Researcher: The target is the protein-export protein SecB from Succinivibrio dextrinosolvens: MSDNATSQQNQPAFDILRLYSKDCSLETPNIPQIFSKEWKPEIKIDFEAKPLKLNDETYEVDLRVTATCKIGEDVAFICEVHQAGLFLIKNVDEATLDYLLSGVAPNILFPYAREHISTLVNKATFPPLTLRPINFEAMYRSRQQEAAAKSDVANGADSEQAPQA

The starting minibinder is: NRQEIIDIAIAVINMLEEGRGAPVRYRIRAILEIEKRVNRSGLSEEVKERIKALLEEIRDNIDEWDDELIERVNEEFEPLL

Backbone model:
Amino acid sequence: MSDNATSQQNQPAFDILRLYSKDCSLETPNIPQIFSKEWKPEIKIDFEAKPLKLNDETYEVDLRVTATCKIGEDVAFICEVHQAGLFLIKNVDEATLDYLLSGVAPNILFPYAREHISTLVNKATFPPLTLRPINFEAMYRSRQQEAAAKSDVANGADSEQAPQA
Amino acid sequence: NRQEIIDIAIAVINMLEEGRGAPVRYRIRAILEIEKRVNRSGLSEEVKERIKALLEEIRDNIDEWDDELIERVNEEFEPLL
């Protein structure tokens, strides 16, 4: 005899409750002089996802993406967005919770952050910027694999540890 | 150009101390301004590249400008003097 009601109460859940921008900025410190330079952009991306537990089943994930564009030594723009989401997460173990907050949620948020940055950059009349995709789930798995490898190396390396020069 | 290296080191340390609570966009802007100053300096190419490597390390830690990073940066400047 199976009890579906009990199964439904204990079932894992991961739902998007709301997606929103918390902050955005476009800085263009060398306008209008930079417009006379040939468009040869060097783009660098910095990002961080910060989870915040609001209650037993509700989490915010705030993804900051900062895009910096230089032409030579001159900054064309620095564009920064905080794209966030409110997520319902219940009936998952700690490892799964970490994966959802550090991999899955940032993957969901990034396309919105990328589009927001592209829109802001367009307001300064720079050519369209499309950030390359970032796979936060793959990055999470890589960090987990690296942590396991460090544990294996540390066990084998204790007898090989030498003073560092 | 010893004084020039000292002045750049002071600028880097002040950036790290003043920027610890600032939005990342401001920290990046400060790094890039120091990099530009290094590029325009009269320092040897070897010294410029060493300082730019320090700035890259600072940028790699853009989200965690703590006392440990500041200590490492101070230690890395010392041989350049």

Where do they meet?

Modeller: The structures and binding outcomes here are all computed, and none has been measured. The binder's second and third helices lie against a site made mostly of target strands. Binder Val24, Ile28 and Leu32 supply nonpolar packing, with Ile28 over target Thr66 and Thr68. Charged residues surround them, including binder Arg25, which forms salt bridges with target Asp23 and Glu80 and a hydrogen bond to target Ser25.

Researcher: The starting design is our reference. Its Ile28 rests on target Asp46, Thr66 and Thr68, while its loop residue Asp63 pairs with target Arg64 beside Glu48. What does I28N+D63Y do?

Modeller: The predicted effect is strongly negative. The variant cannot be placed reliably on the target, so its contacts are unknown. Losing nonpolar packing or losing a salt bridge could each matter, but the substitutions cannot be separated.

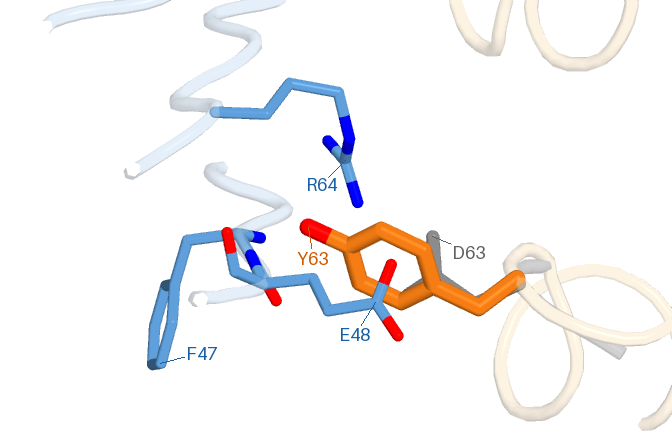
D63Y, overlaid on the earlier design's pose, with the old side chain gray, the new one orange, and target Phe47, Glu48 and Arg64 blue. These views use one predicted model apiece and draw its polar contacts as dashes; the text goes by what most predictions agree on, which may be fewer bonds.

Researcher: In the binder's second helix, Leu32 lies against target Lys70 and Val75. What about L32N?

Modeller: It has a negative predicted effect. Asn32 keeps contact with target Val75 but not Lys70. Among other shifts, binder Lys36 loses its salt bridge to target Asp74. A small polar amide probably covers this patch less well than leucine.

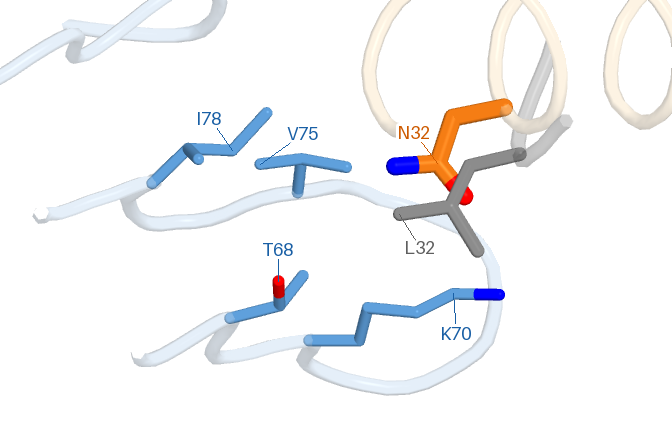
L32N beside target Lys70 and Val75.

Researcher: And D63N, at the binder aspartate that sits by target Arg64 and Glu48?

Modeller: The predicted effect is positive, and this variant becomes the reference. Asn63 hydrogen-bonds to target Arg64 and the backbone of Phe47, while still resting against Glu48. Binder Ile62 also comes into contact with target Asp46. The likely advantage is that asparagine keeps aspartate's size, removes the repulsion from Glu48, and can donate a hydrogen bond as well as accept one.

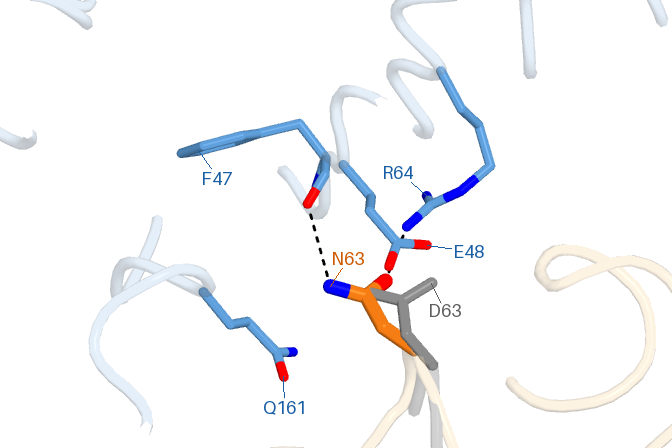
D63N with target Phe47, Glu48 and Arg64.

Researcher: Binder Tyr26 only grazes target Glu27. Binder Arg59, in the third helix, pairs with target Asp46 but lies against the like-charged Lys44. How does Y26H+R59W fare?

Modeller: Its predicted effect is positive, so both substitutions join D63N in the reference. His26 remains marginal to the interface. Trp59 lies against target Lys44 and Thr68 and hydrogen-bonds to Asp46, and binder Val24 gains contact with target Thr66. Tryptophan plausibly replaces charge repulsion with broad packing while its ring NH serves the aspartate, although neither substitution is tested alone.

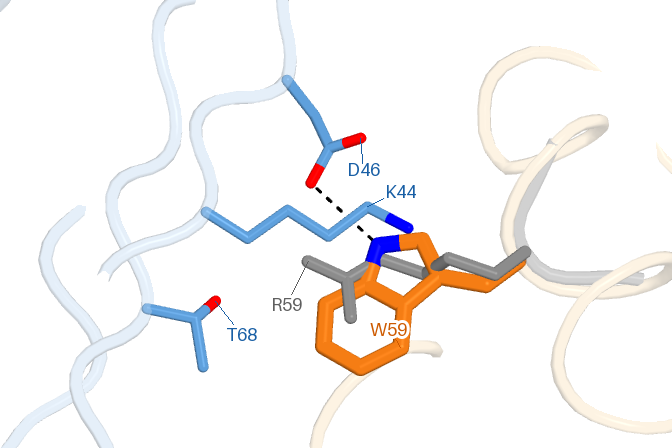
R59W with target Lys44, Asp46 and Thr68.

Researcher: W59Y+N63M replaces that tryptophan, along with the asparagine bonded to target Phe47 and Arg64. What happens?

Modeller: A large negative effect is predicted. Tyr59 still hydrogen-bonds to target Asp46 but misses Thr68, and Met63 touches target Glu48 without the asparagine's hydrogen bonds. The smaller ring, the missing amide or both may be responsible.

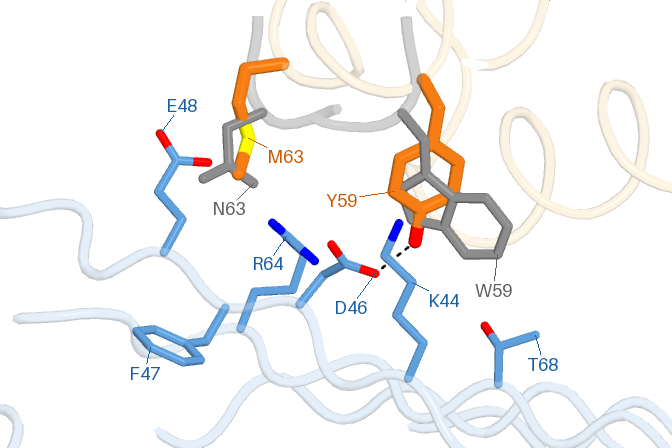
W59Y+N63M with target Lys44, Asp46, Phe47, Glu48, Arg64 and Thr68.

Researcher: Asn39, in the binder's second helix, hydrogen-bonds to Glu73 in a target loop. What does N39S change?

Modeller: The predicted effect is neutral, and the reference keeps Asn39. The shorter serine hardly reaches Glu73, which suggests that this hydrogen bond contributes little.

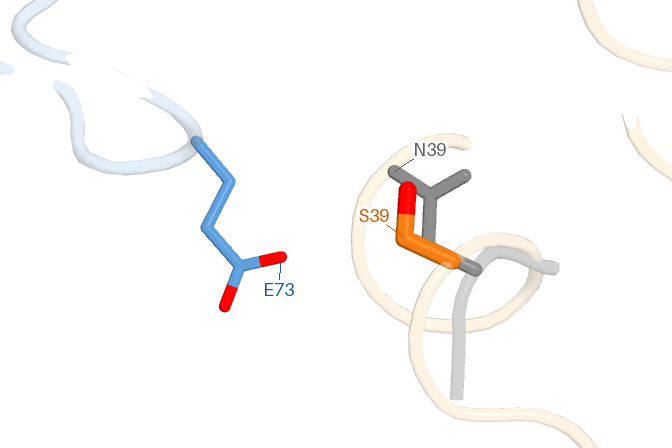
N39S beside target Glu73.

Researcher: Binder Val24 sits against target Arg64 and Thr66, and binder Asn63 bonds to target Phe47 and Arg64. What about V24P+N63I?

Modeller: Here the predicted effect is strongly negative. Pro24 retains only target Arg64, and Ile63 only target Glu48. Proline may disturb the second helix, and isoleucine's side chain cannot hydrogen-bond, but their shares of the loss are unknown.

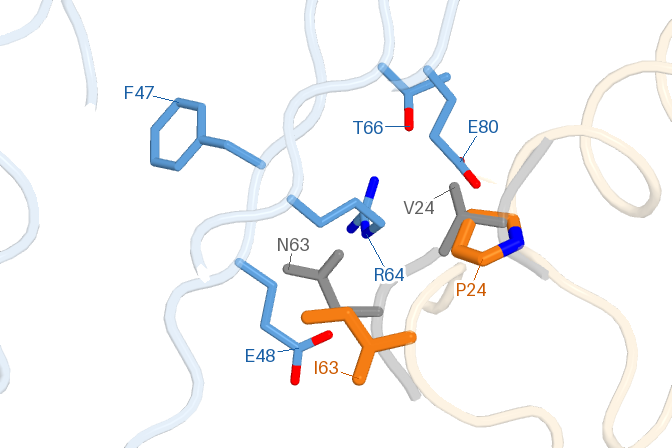
V24P+N63I with target Phe47, Glu48, Arg64 and Thr66.

Researcher: W59E+N63K puts charges where binder Trp59 meets target Lys44, Asp46 and Thr68, and where binder Asn63 meets target Phe47, Glu48 and Arg64. What is the result?

Modeller: The predicted effect is negative, and large. Glu59 forms a salt bridge with target Lys44, but the ring's packing is gone. Lys63 touches target Glu48 without a salt bridge or the former hydrogen bonds. Placing opposite charges nearby apparently cannot make up for those losses.

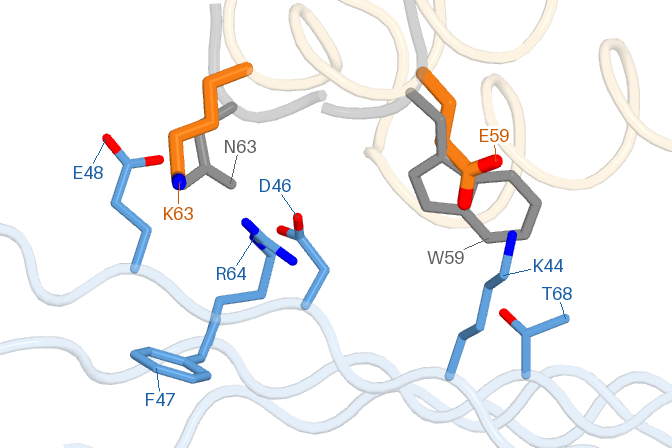
W59E+N63K among target Lys44, Asp46, Glu48 and Arg64.

Researcher: What about V24M alone, at the valine against target Arg64 and Thr66?

Modeller: That gives a strongly negative predicted effect. Met24 keeps target Arg64 and loses Thr66. A compact, branched side chain probably fits here better than a long, flexible one, though the contacts alone do not explain so large a drop.

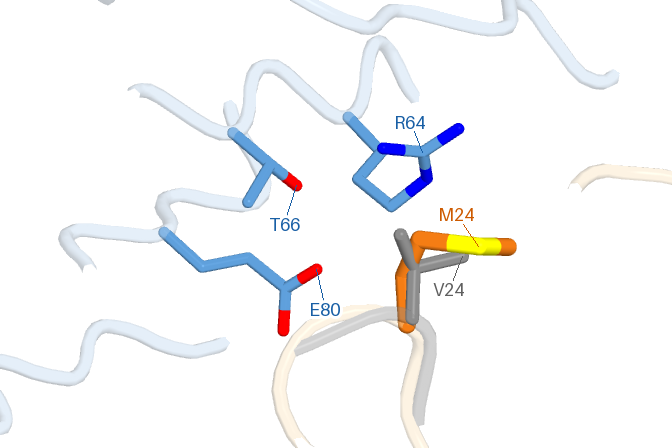
V24M with target Arg64, Thr66 and Glu80.

Researcher: Binder Ile28 covers target Thr66 and Thr68, and binder Trp59 spans target Lys44, Asp46 and Thr68. How does I28Q+W59E compare with the reference?

Modeller: The prediction is a large negative effect. Gln28 keeps only target Thr68. Glu59 pairs with target Lys44 but sits near the like-charged Asp46, and binder Arg25 loses its hydrogen bond to target Ser25. Reduced packing and repulsion could both contribute. With Lys44 and Asp46 side by side on the target strand, either charge at binder position 59 risks meeting its own kind.

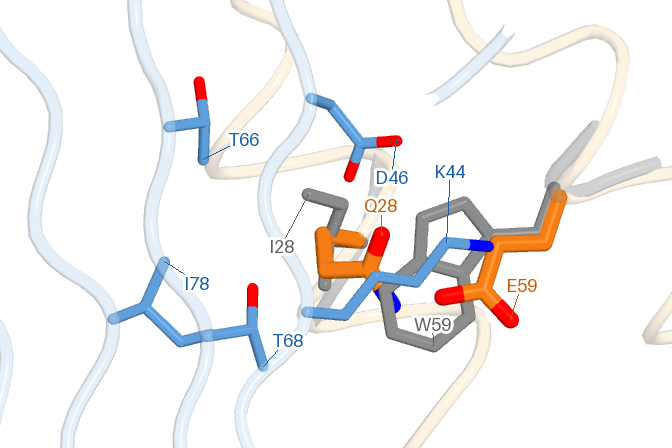
I28Q+W59E with target Lys44, Asp46, Thr66 and Thr68.

Researcher: Asp60, in the binder's third helix, has a salt bridge to target Lys44. What does D60Q do?

Modeller: Essentially no change is predicted, so Asp60 stays. Gln60 makes no lasting contact with the target, but binder Glu56 now pairs with Lys44, which may compensate.

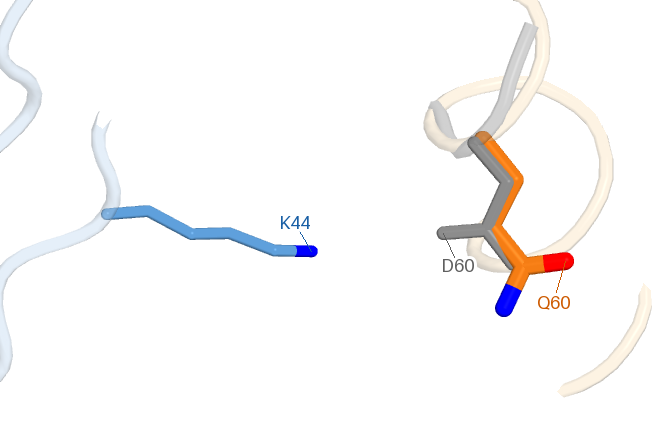
D60Q near target Lys44.

Researcher: And K36Y, where the second helix's lysine pairs with target Asp74?

Modeller: The predicted effect is neutral, and the reference is unchanged. Tyr36 merely brushes target Glu73 and Asp74, so the salt bridge seems dispensable. Binder Val24 also loses contact with target Thr66, suggesting that this loss alone does not account for the V24M result.

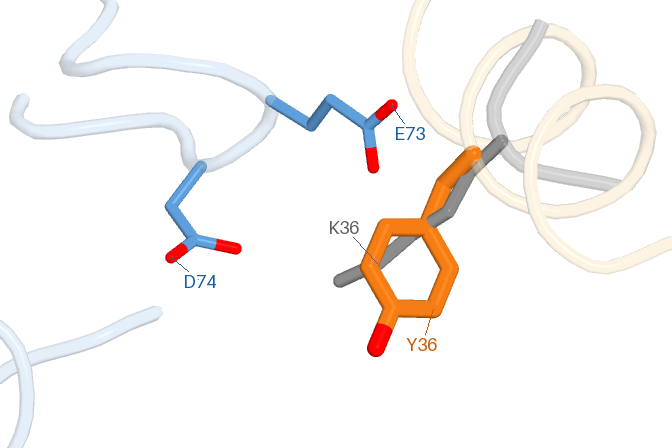
K36Y beside target Glu73 and Asp74.

Researcher: On the same helix, Arg29 pairs with target Glu27 and lies against target Pro29 and Ile78. What about R29L?

Modeller: It comes out about level in the predictions and is not carried forward. Leu29 gives up the salt bridge and rests on target Val75 and Ile78. Binder Arg25 and Ile28 also reach Ile78, while some packing elsewhere is lost. The gains and losses may roughly cancel.

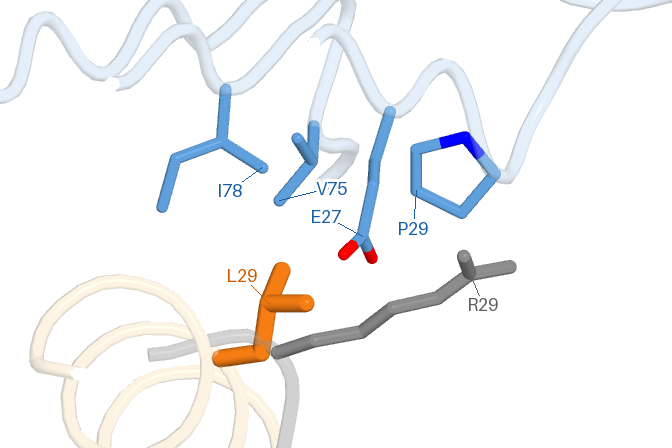
R29L with target Glu27, Pro29, Val75 and Ile78.

Researcher: Binder Glu35, also in that helix, forms a salt bridge with target Lys70. How does E35Y fare?

Modeller: The predicted effect is negative. Tyr35 finds no stable partner, and binder Lys36 loses its pairing with target Asp74. Since K36Y gives up that pairing without evident cost, the lost bridge to Lys70 is the likelier cause.

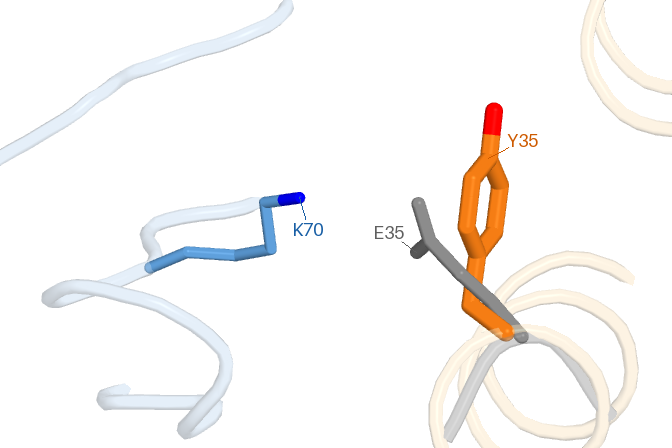
E35Y near target Lys70.

Researcher: W59K changes only the tryptophan that contacts target Lys44, Asp46 and Thr68. What follows?

Modeller: A strongly negative effect is predicted. Lys59 holds no consistent contact with the target, even with Asp46 nearby. This variant isolates position 59, and it supports the idea that the ring's packing and hydrogen bond provide something a flexible positive charge cannot.

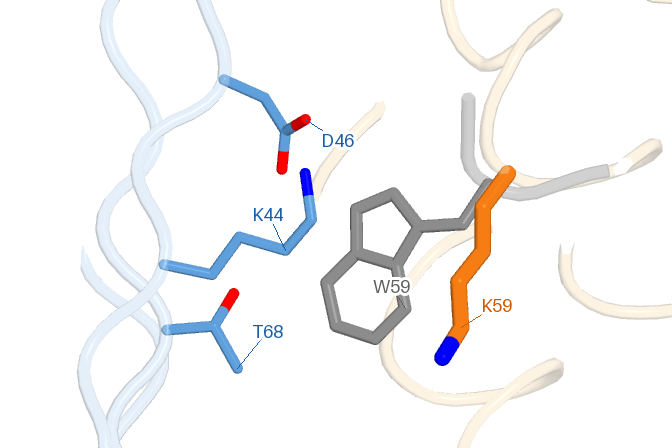
W59K with target Lys44, Asp46 and Thr68.

Researcher: N63Q lengthens the binder amide that bonds to target Arg64 and the Phe47 backbone. What is the effect?

Modeller: It is predicted to be negative. Gln63 keeps the bond to target Phe47 and the contact with Glu48, but loses the bond to Arg64. The extra methylene probably leaves the amide poorly placed to serve both partners.

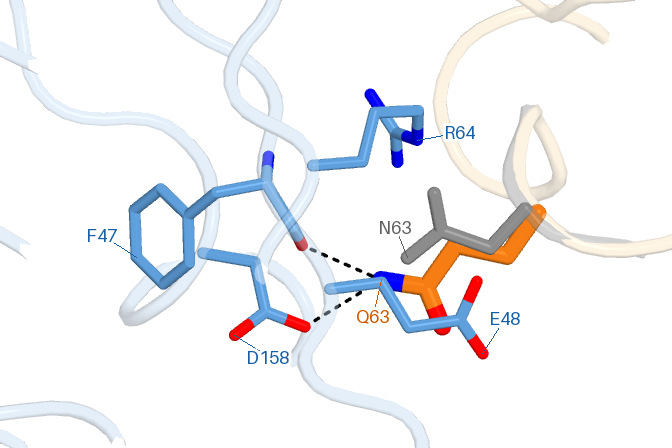
N63Q with target Phe47, Glu48 and Arg64.

Researcher: Binder Val24 touches target Arg64 and Thr66, and binder Ile28 touches target Thr66 and Thr68. What about V24Y+I28S?

Modeller: The predicted effect is strongly negative. Tyr24 adds a hydrogen bond to target Glu48 and Ser28 adds one to target Thr68, yet neither touches Thr66. The new polar bonds apparently do not replace the fit of the branched nonpolar pair, though either substitution could dominate.

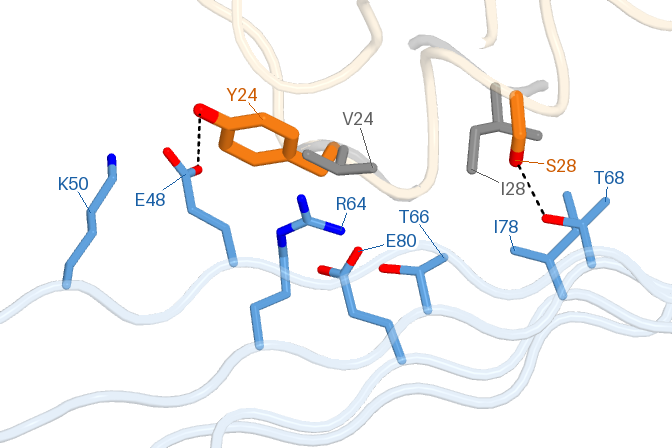
V24Y+I28S with target Glu48, Arg64, Thr66 and Thr68.

Researcher: Which design is best overall?

Modeller: The reference carrying Y26H+R59W+D63N, which is predicted to be far better than the start and has a confidently modelled interface. Its sequence is: NRQEIIDIAIAVINMLEEGRGAPVRHRIRAILEIEKRVNRSGLSEEVKERIKALLEEIWDNINEWDDELIERVNEEFEPLL

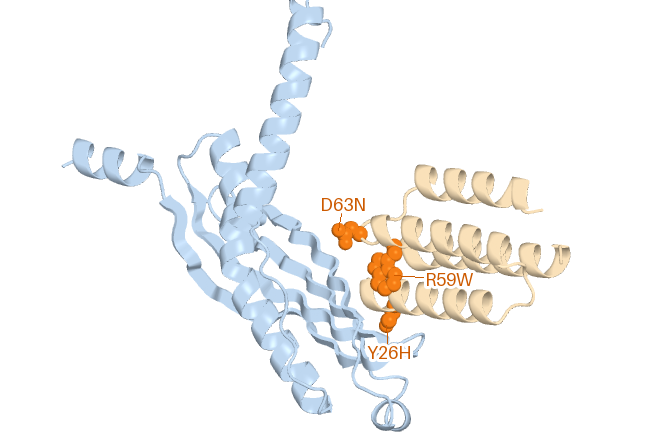
The final complex, with the target pale blue, the binder pale orange, and the side chains of Y26H+R59W+D63N as orange spheres.

Researcher: What does this target want from a binder?

Modeller: Where the target sets opposite charges close together, the predictions favor neutral side chains that can hydrogen-bond. At binder position 59 that means tryptophan, lying across target Lys44 and Thr68 and bonding to Asp46. At binder position 63 it means asparagine, whose length suits both target Arg64 and the Phe47 backbone.

Along the binder's second helix, they favor compact Val24, nonpolar Leu32, and acidic Glu35 facing target Lys70. Binder Ile28 looks worth keeping, although it changes only alongside other substitutions. Binder Arg25 is well connected to target Asp23, Glu27 and Glu80, but is never varied. Binder positions 29, 36, 39 and 60 each tolerate the one alternative tried.

The predictions argue against a charge at binder position 59 or 63, a longer side chain at 24 or 63, and trading close nonpolar packing for an extra hydrogen bond or salt bridge.